# Mutating a nanobody against a Bacteroidota N-acetyltransferase

The target is an N-acetyltransferase from Bacteroidota, or possibly one domain of it: MKEAFNDIPLRNNKADNRFEMTFENYVSFIEYDQAGDTVSLLHTEVDPALEGKGVGTALVEKVLTEIEKREGKLIPLCPFVVAYIKRHPEWERLIVA

The starting nanobody, numbered sequentially along its chain, is: QVQLQESGGGSVQAGGSLKLSCAASGRTDDILFFGWFRQAPGQDREFVATIFEWGLAAYADSVKGRFTISRDNAKNTGYLQMNSLKPEDTAVYYCAALVEEDGDSLRASMYWGQGTQVTVSS

Computed backbone of the complex, before any changes:
């Protein structure tokens, strides 16, 4: 994750079931569904204005870290998260927990 | 662009087995995962199982040890073997597939089948 994102908080919008990150006044998010300790990640959206800045990677890393801190299980169902885990297979530990 | 055809549903007594199939046709370059979801009347659609292109499978807690997901990449087909079926497994089962567009996982699209009924009587 780029250093520029270290201090940007991840917000858990429970009303809309979205993990959110605001960067340069644009909100990027991952929609989820929660069932017990299992979190399904359903859809990732990064504003086109932020394309190429690493916002999507930072968002995924923050979300996966948060799920791990909560001792949760992951089901990655959206394209961005699946592609990220394909490149970073160490995160598979959350899927089979 | 991609069509999913489920088969294998039906009625069975508790303790029985069924095997669901999901055949993908059309533009099926790379299927990142096959997934199975289910929906009982009056309930939200529920995750059942998924299998990724690299072979890892994940299951809902309610079906672990009883259901097995697999895939045949040569046939672009996913399977769900359902053993030790219970009345609470009664639902419409939907196949889903996440398919890459132009070899780019970030452009992948989710496709859904029409659903197949599974009924487990006591």
């Amino acid at each position: 994750m780029k250093e520029a994102f270290n201090d940007i908080p991840l917000r858990n919008n429970k009303a809309d079931n979205r993990f959110e990150m605001t960067f340069e006044n644009y909100v990027s998010f991952i929609e989820y569904d929660q069932a017990g300790d299992t979190v399904s990640l359903l859809h990732t959206e990064v504003d086109p204005a932020l394309e190429g800045k690493g916002v999507g990677t930072a968002l995924v890393e923050k979300v996966l870290t948060e799920i791990e801190k909560r001792e949760g299980k992951l089901i990655p169902l959206c394209p961005f998260v699946v592609a990220y885990i394909k490149r970073h297979p160490e995160w598979e530990r959350l899927i089979v927990a | 662009q991609v069509q999913l055809q489920e088969s294998g549903g039906g009625s069975v007594q508790a303790g029985g087995s069924l095997k669901l199939s999901c055949a993908a046709s059309g533009r099926t370059d790379d299927i990142l995962f096959f997934g199975w979801f289910r929906q009982a009347p009056g309930q939200d659609r529920e995750f059942v199982a998924t299998i990724f292109e690299w072979g890892l499978a994940a299951y809902a807690d309610s079906v672990k040890g009883r259901f097995t997901i697999s895939r045949d990449n040569a046939k672009n087909t996913g399977y769900l073997q359902m053993n030790s079926l219970k009345p609470e497994d009664t639902a419409v089962y939907y196949c889903a597939a996440l398919v890459e567009e132009d070899g780019d996982s970030l452009r992948a699209s989710m496709y859904w089948g029409q659903g197949t009924q599974v009924t487990v009587s006591s």

Every structure here is a computed model of the complex, and every binding outcome is a prediction drawn from such models, not a measurement.

1. D29F/F33Y/M110I makes the modelled interaction stronger than in the starting nanobody. In CDR1, Y33 keeps the old ring's contacts with target L77 and V82 and adds a hydrogen bond to the L77 backbone. Binder position 29 makes no stable contact before or after, and position 110 only grazes target L77. The added hydroxyl is the likeliest source of the gain, although it is not tested alone. All three mutations are carried forward.

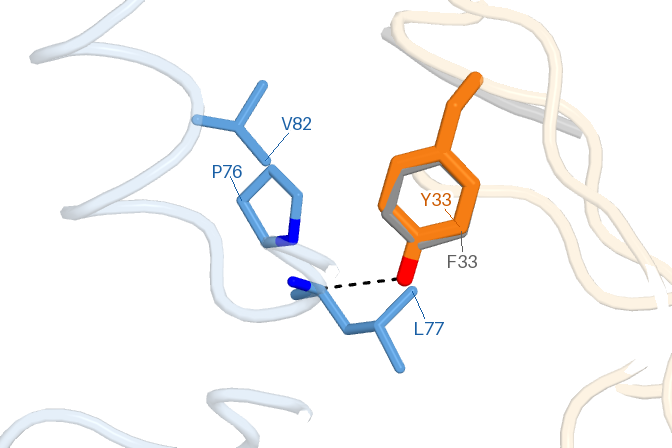
F33Y beside target P76, L77 and V82, with the old side chain gray, the new one orange and the target residues blue. These views use one predicted model apiece and draw its polar contacts as dashes; the discussion ignores those that don't recur across predictions.

2. With Y33W/W54L/L98M, the modelled interaction is much weaker than in the best design so far. W33 still bonds to the backbone of target L77 but loses target V82, as does binder F52. In CDR2, L54 gives up the tryptophan's contacts with target V82, K86 and E92, while M98 in CDR3 keeps leucine's partners. Poorer packing around target V82 may be the problem, and the mutations are dropped.

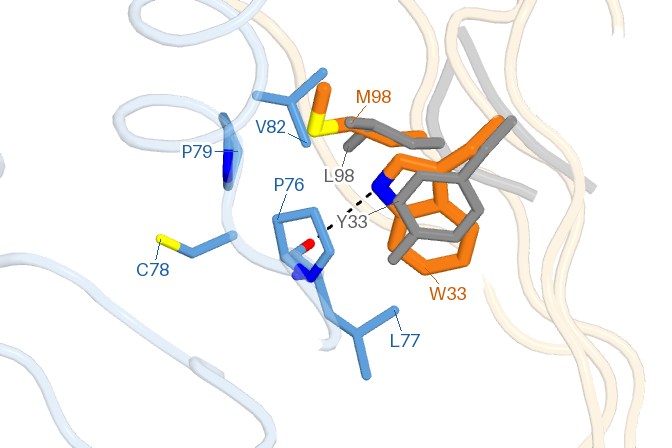
Y33W and L98M with target P76, L77, C78, P79 and V82.

3. Y33V/L98Y weakens the modelled interaction sharply. The small V33 touches target V82 but loses both the packing and the hydrogen bond with target L77. Y98 takes over those contacts and keeps target P79, but lets go of V82. Supplying the same backbone with a hydrogen bond from CDR3 apparently does not replace the original arrangement. Design 1 stays in place.

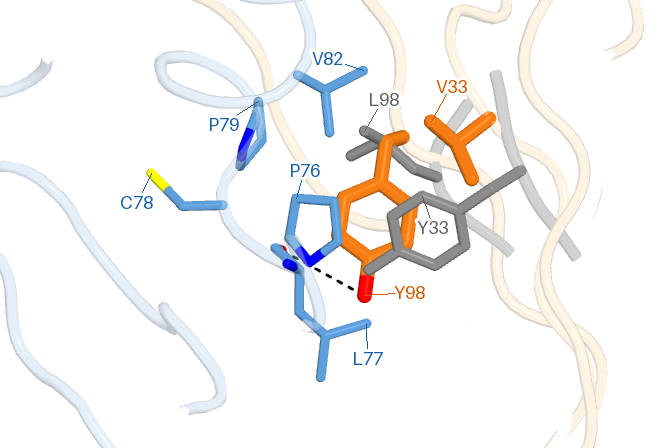
L98Y and Y33V near target L77, P79 and V82.

4. L32I/F52P gives a much weaker modelled interaction and is discarded. Before the change, binder L32 rests on target V82, and F52 in CDR2 covers target P76, V82 and I95. The mutant cannot be placed reliably on the target, so its contacts are unknown. Proline removes an aromatic ring and restricts the backbone, either of which could disturb CDR2.

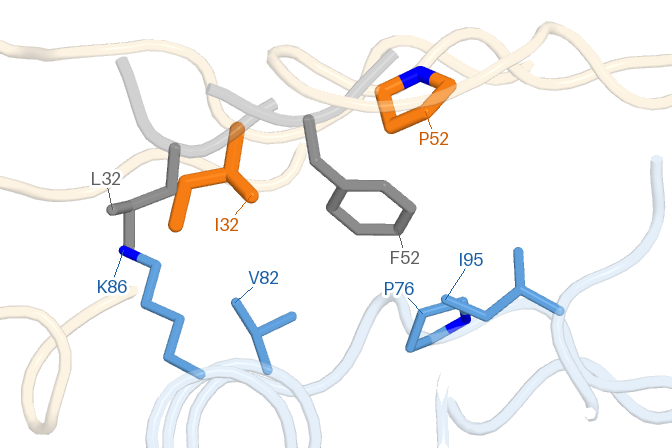
F52P and L32I with target P76, V82, K86 and I95.

5. After L56F/L106D, the modelled interaction is far weaker. In CDR2, F56 retains target E92 and I95 but loses V96. In CDR3, D106 loses leucine's contact with target F80, plausibly because a carboxylate is a poor partner for a nonpolar ring. A new backbone hydrogen bond between binder Y59 and target V96 does not compensate, and neither mutation is kept.

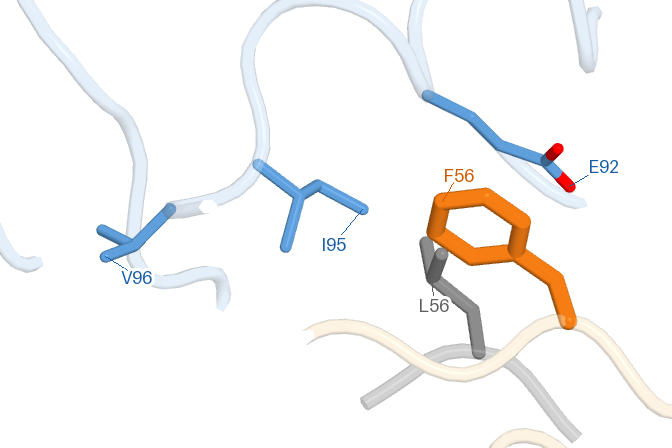
L56F alongside target E92, I95 and V96.

6. L32I/F52L/A58G leaves the modelled interaction much weaker. I32 still meets target V82, but L52 only brushes target I95, where phenylalanine also covered P76 and V82. G58 in CDR2 loses a faint contact with target I75, and binder L98 slips off target V82. The smaller side chains seem to leave this hydrophobic surface underfilled, and the set is rejected.

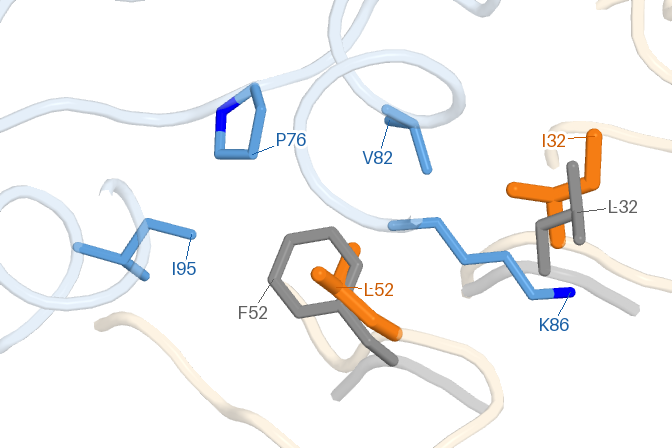
F52L and L32I shown with target P76, V82, K86 and I95.

7. With F52L/L106F/A108Y, the modelled interaction is about unchanged. L52 makes only light contact with target P76, V82 and I95, and F106 finds no steady partner in place of target F80. However, Y108 in CDR3 lies against target P79 and A83, and binder T50 gains target L77. Gains and losses may cancel, so an even result need not mean that each mutation is harmless. Design 1 remains the best design so far.

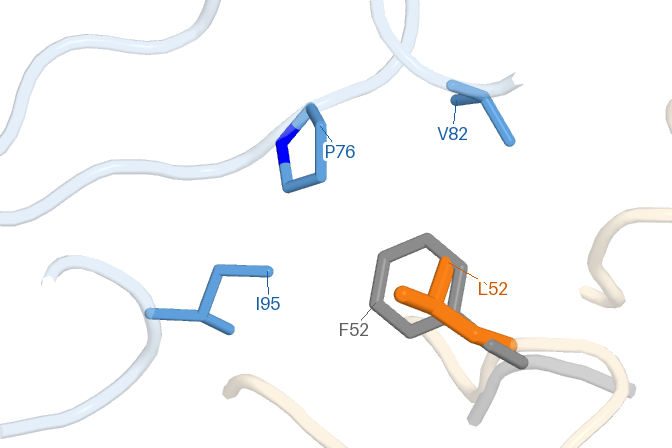
F52L with target P76, V82 and I95.

8. E53Y/W54H/L106M/I110Y greatly weakens the modelled interaction. The replaced residues include E53, which forms a salt bridge with target K86, and W54, which touches target V82 and K86 and hydrogen bonds to E92. Tyrosine cannot supply the lost negative charge. Still, the mutant has no dependable binding geometry, so the blame cannot be divided among the four mutations. None is retained.

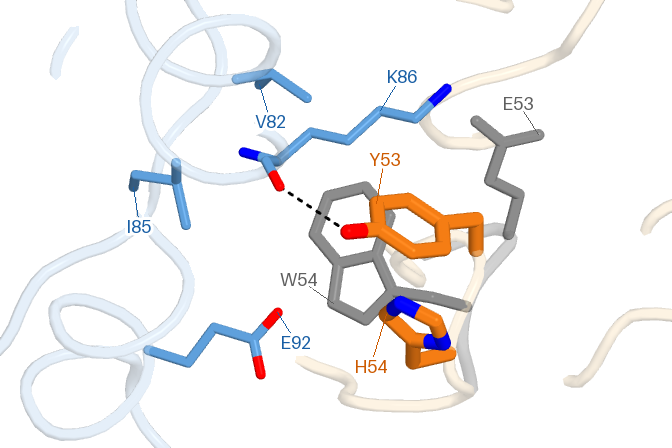
W54H and E53Y near target V82, I85, K86 and E92.

9. Y33Q/L98F/L106T holds the modelled interaction at roughly the same strength. Q33 hydrogen bonds to the backbone of target P76 instead of L77, while F98 spreads across target L77, C78, P79 and V82. T106 trades target F80 for R87, and binder F52, W54 and L56 each lose some packing. The broader ring at 98 may offset these losses, but the design is not adopted.

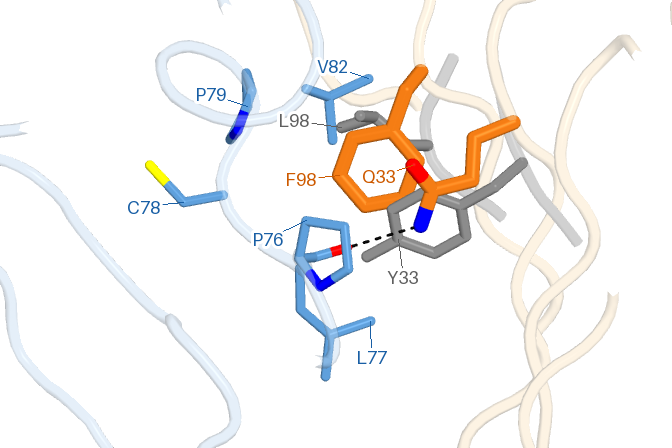
L98F and Y33Q beside target P76, L77, C78, P79 and V82.

10. F52Y/E53D/A57I/S105P strengthens the modelled interaction. Y52 gives up packing against target V82 and I95, but stays on P76 and gains a hydrogen bond to its backbone. The shorter D53 preserves the salt bridge with target K86. I57 lightly touches target V96 and A97, as P105 does target P79 and A83. The new hydrogen bond is a plausible cause, though the mutations act together here. This becomes the best design so far.

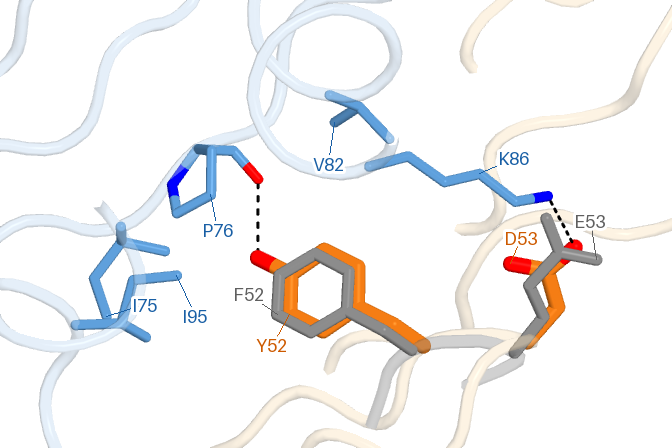
F52Y and E53D with target I75, P76, V82, K86 and I95.

11. A58W/Y59W/P105M makes the modelled interaction far weaker than in design 10. There, binder A58 sits against target V96, Y59 skims the same residue, and P105 lies lightly on target P79 and A83. The mutant yields no trustworthy complex to inspect. Adjacent tryptophans may be too bulky for this stretch of CDR2, and the mutations are set aside.

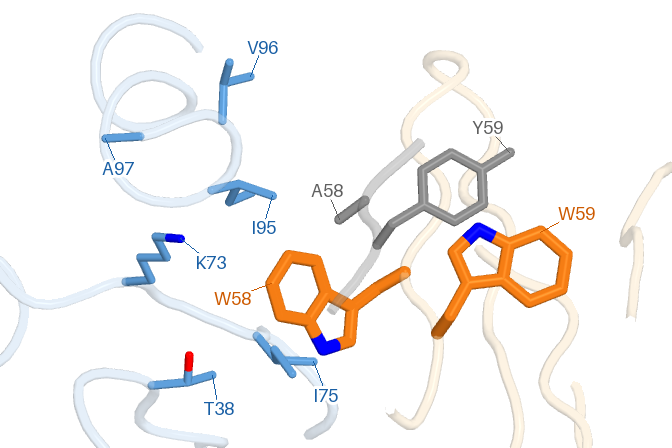
A58W and Y59W near target K73, I75, I95 and V96.

12. Under Y33F/I57R/Y59S, the modelled interaction gets weaker. F33 keeps its packing against target L77 and V82 but has no hydroxyl to bond with the L77 backbone. R57 and S59 remain marginal, near target V96 and A97. Binder D61 is no longer close to the like-charged target D37, yet the design still slips and is dropped. Together with design 1, this suggests that the hydrogen bond from Y33 matters.

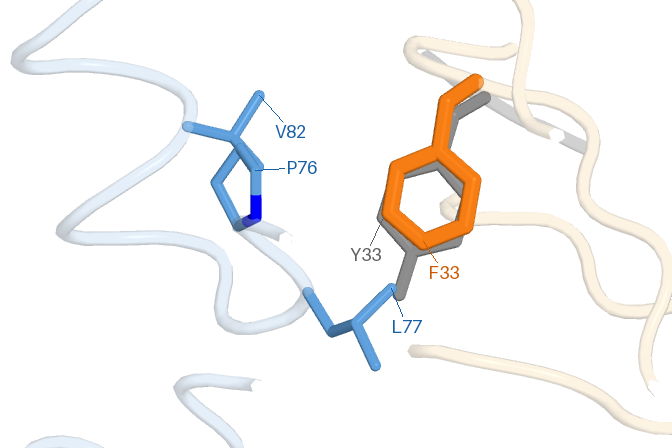
Y33F beside target P76, L77 and V82.

13. A58F/P105F/L106V brings a large weakening of the modelled interaction. F58 reaches target I75 as well as V96, and F105 rests on target A83, but the shorter V106 loses target F80 and A83. That loss may contribute, as may bulk at 58 or removal of the rigid proline. Added aromatic contacts are no guarantee of a better prediction, and design 10 stands.

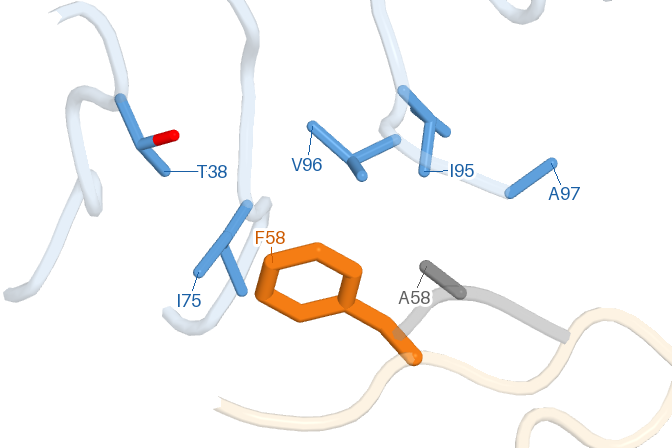
A58F with target T38, I75, I95, V96 and A97.

14. Y52L alone makes the modelled interaction much weaker. Leucine loses both the packing against target P76 and the hydrogen bond to its backbone, leaving a glancing contact with target V82. This single mutation isolates the value of Y52, which is retained. Leucine also makes poor contact here in designs 6 and 7, supporting the idea that other mutations compensate in design 7.

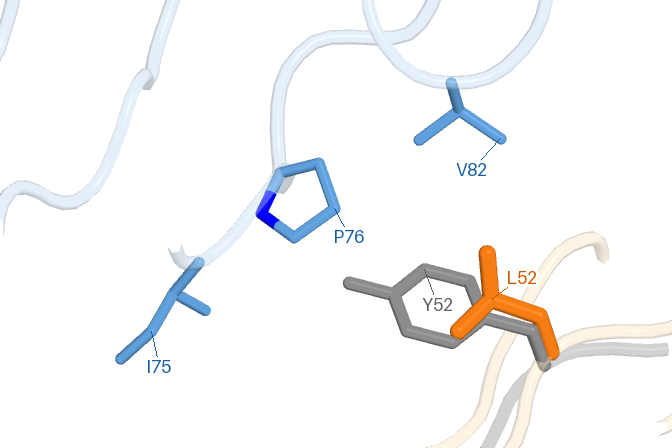
Y52L next to target I75, P76 and V82.

15. L56Y/Y59L weakens the modelled interaction. Y56 keeps target E92 and I95 and adds a hydrogen bond to the E92 backbone, L59 stays peripheral near target V96 and A97, and binder W54 gains target I85. These contacts look favorable and do not explain the result. The pair is not carried forward.

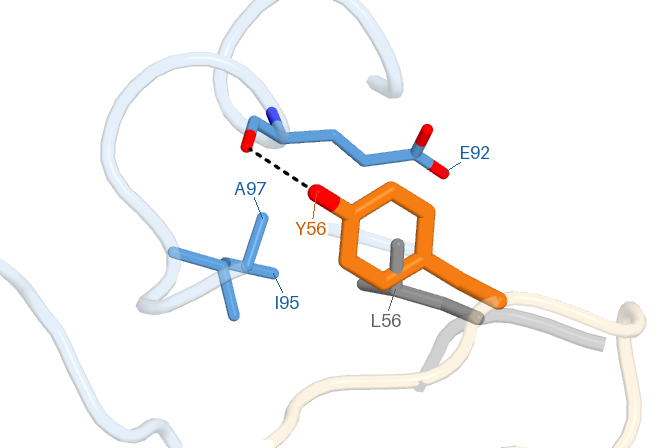
L56Y with target E92, I95 and A97.

16. With Y33H/T50K, the modelled interaction becomes far weaker. The model cannot settle on a placement for the mutant, so only the old contacts offer clues. Histidine may not reproduce the fit of Y33 against target L77 and V82. Lysine puts a long, charged side chain in CDR2 where threonine just reaches the nonpolar target I75 and L77. Both mutations are discarded.

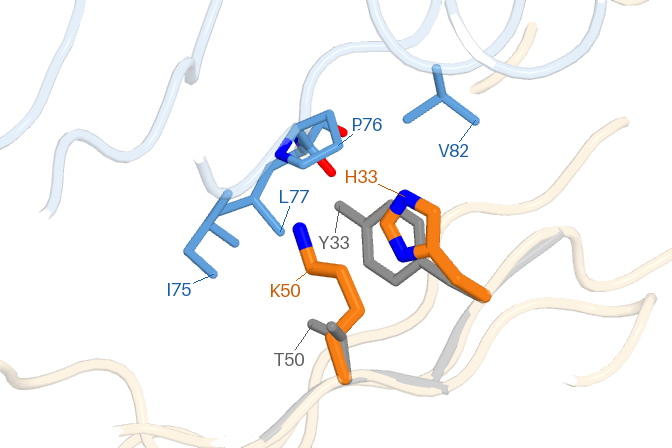
Y33H and T50K laid onto the earlier design's pose, with target I75, P76, L77 and V82.

17. W54S/L106F produces a stronger modelled interaction, and both mutations are kept. F106 holds target F80 and A83 and extends to R87, a surface suited to a broad ring. S54 gives up the tryptophan's packing and its hydrogen bond to target E92, but binder L32 now covers the vacated target V82 and K86. Either change could contribute. L106F makes no stable contact in design 7, so its fit appears to depend on the surrounding sequence.

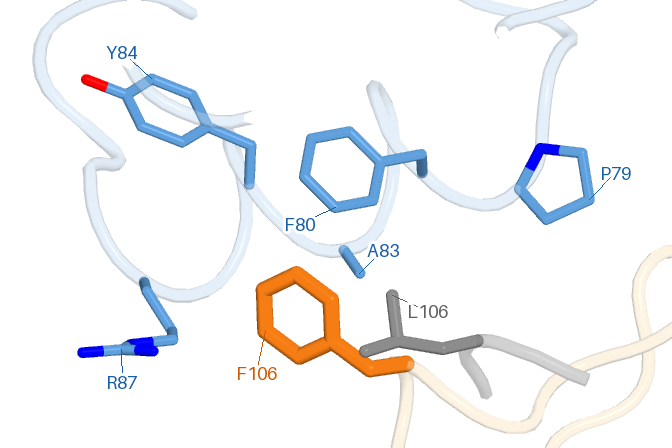
L106F among target P79, F80, A83, Y84 and R87.

18. T28I makes the modelled interaction stronger than in design 17 and is kept. Neither side chain at this CDR1 position makes lasting contact with the target. Elsewhere, binder D30 gains a salt bridge with target K86, and binder A58 settles against target I75. The effect is presumably indirect, perhaps through the shape of CDR1.

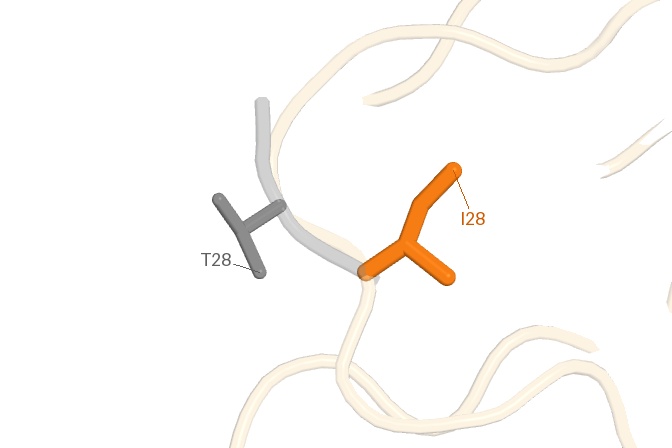
T28I, with no target residue close enough to be drawn.

Design 18 is the best overall, with a modelled interaction far stronger than that of the starting nanobody. It carries T28I/D29F/F33Y/F52Y/E53D/W54S/A57I/S105P/L106F/M110I.

Its sequence is: QVQLQESGGGSVQAGGSLKLSCAASGRIFDILYFGWFRQAPGQDREFVATIYDSGLIAYADSVKGRFTISRDNAKNTGYLQMNSLKPEDTAVYYCAALVEEDGDPFRASIYWGQGTQVTVSS

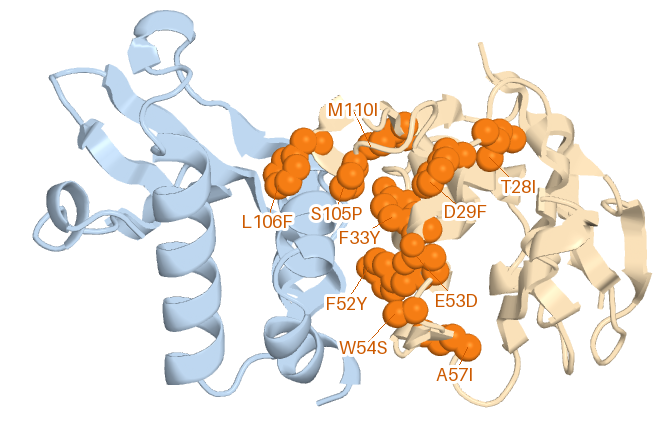
The whole final complex, with the target pale blue, the binder pale orange and the side chains that differ from the start as orange spheres.

Against this target, the predictions favor a mostly hydrophobic interface anchored by hydrogen bonds to the backbone of target P76 and L77. Tyrosines at binder positions 52 and 33 suit this role because each offers both a ring and a hydroxyl. Nonpolar binder residues surround them: framework F37 on target L77, framework F47 and CDR2 A58 on target I75, L32 and L98 on target V82, L98 and I110 on target P79, and L56 on target E92 and I95.

Along the target helix from P79 to R87, the predictions favor combining packing with complementary charge. Binder F106 covers target F80, A83, Y84 and R87, with binder P105 alongside. Acidic binder residues meet the basic end of the helix, D30 and D53 pairing with target K86 and D104 with target R87. A large side chain at binder position 54 is dispensable in this setting.

The clearest change to avoid is replacing binder Y52 with leucine. With less certainty, because the mutations come in groups, the predictions also disfavor proline at 52, losing the hydrogen bond at 33, lysine at 50, aromatic residues at 56 or 58, and aspartate or valine at 106.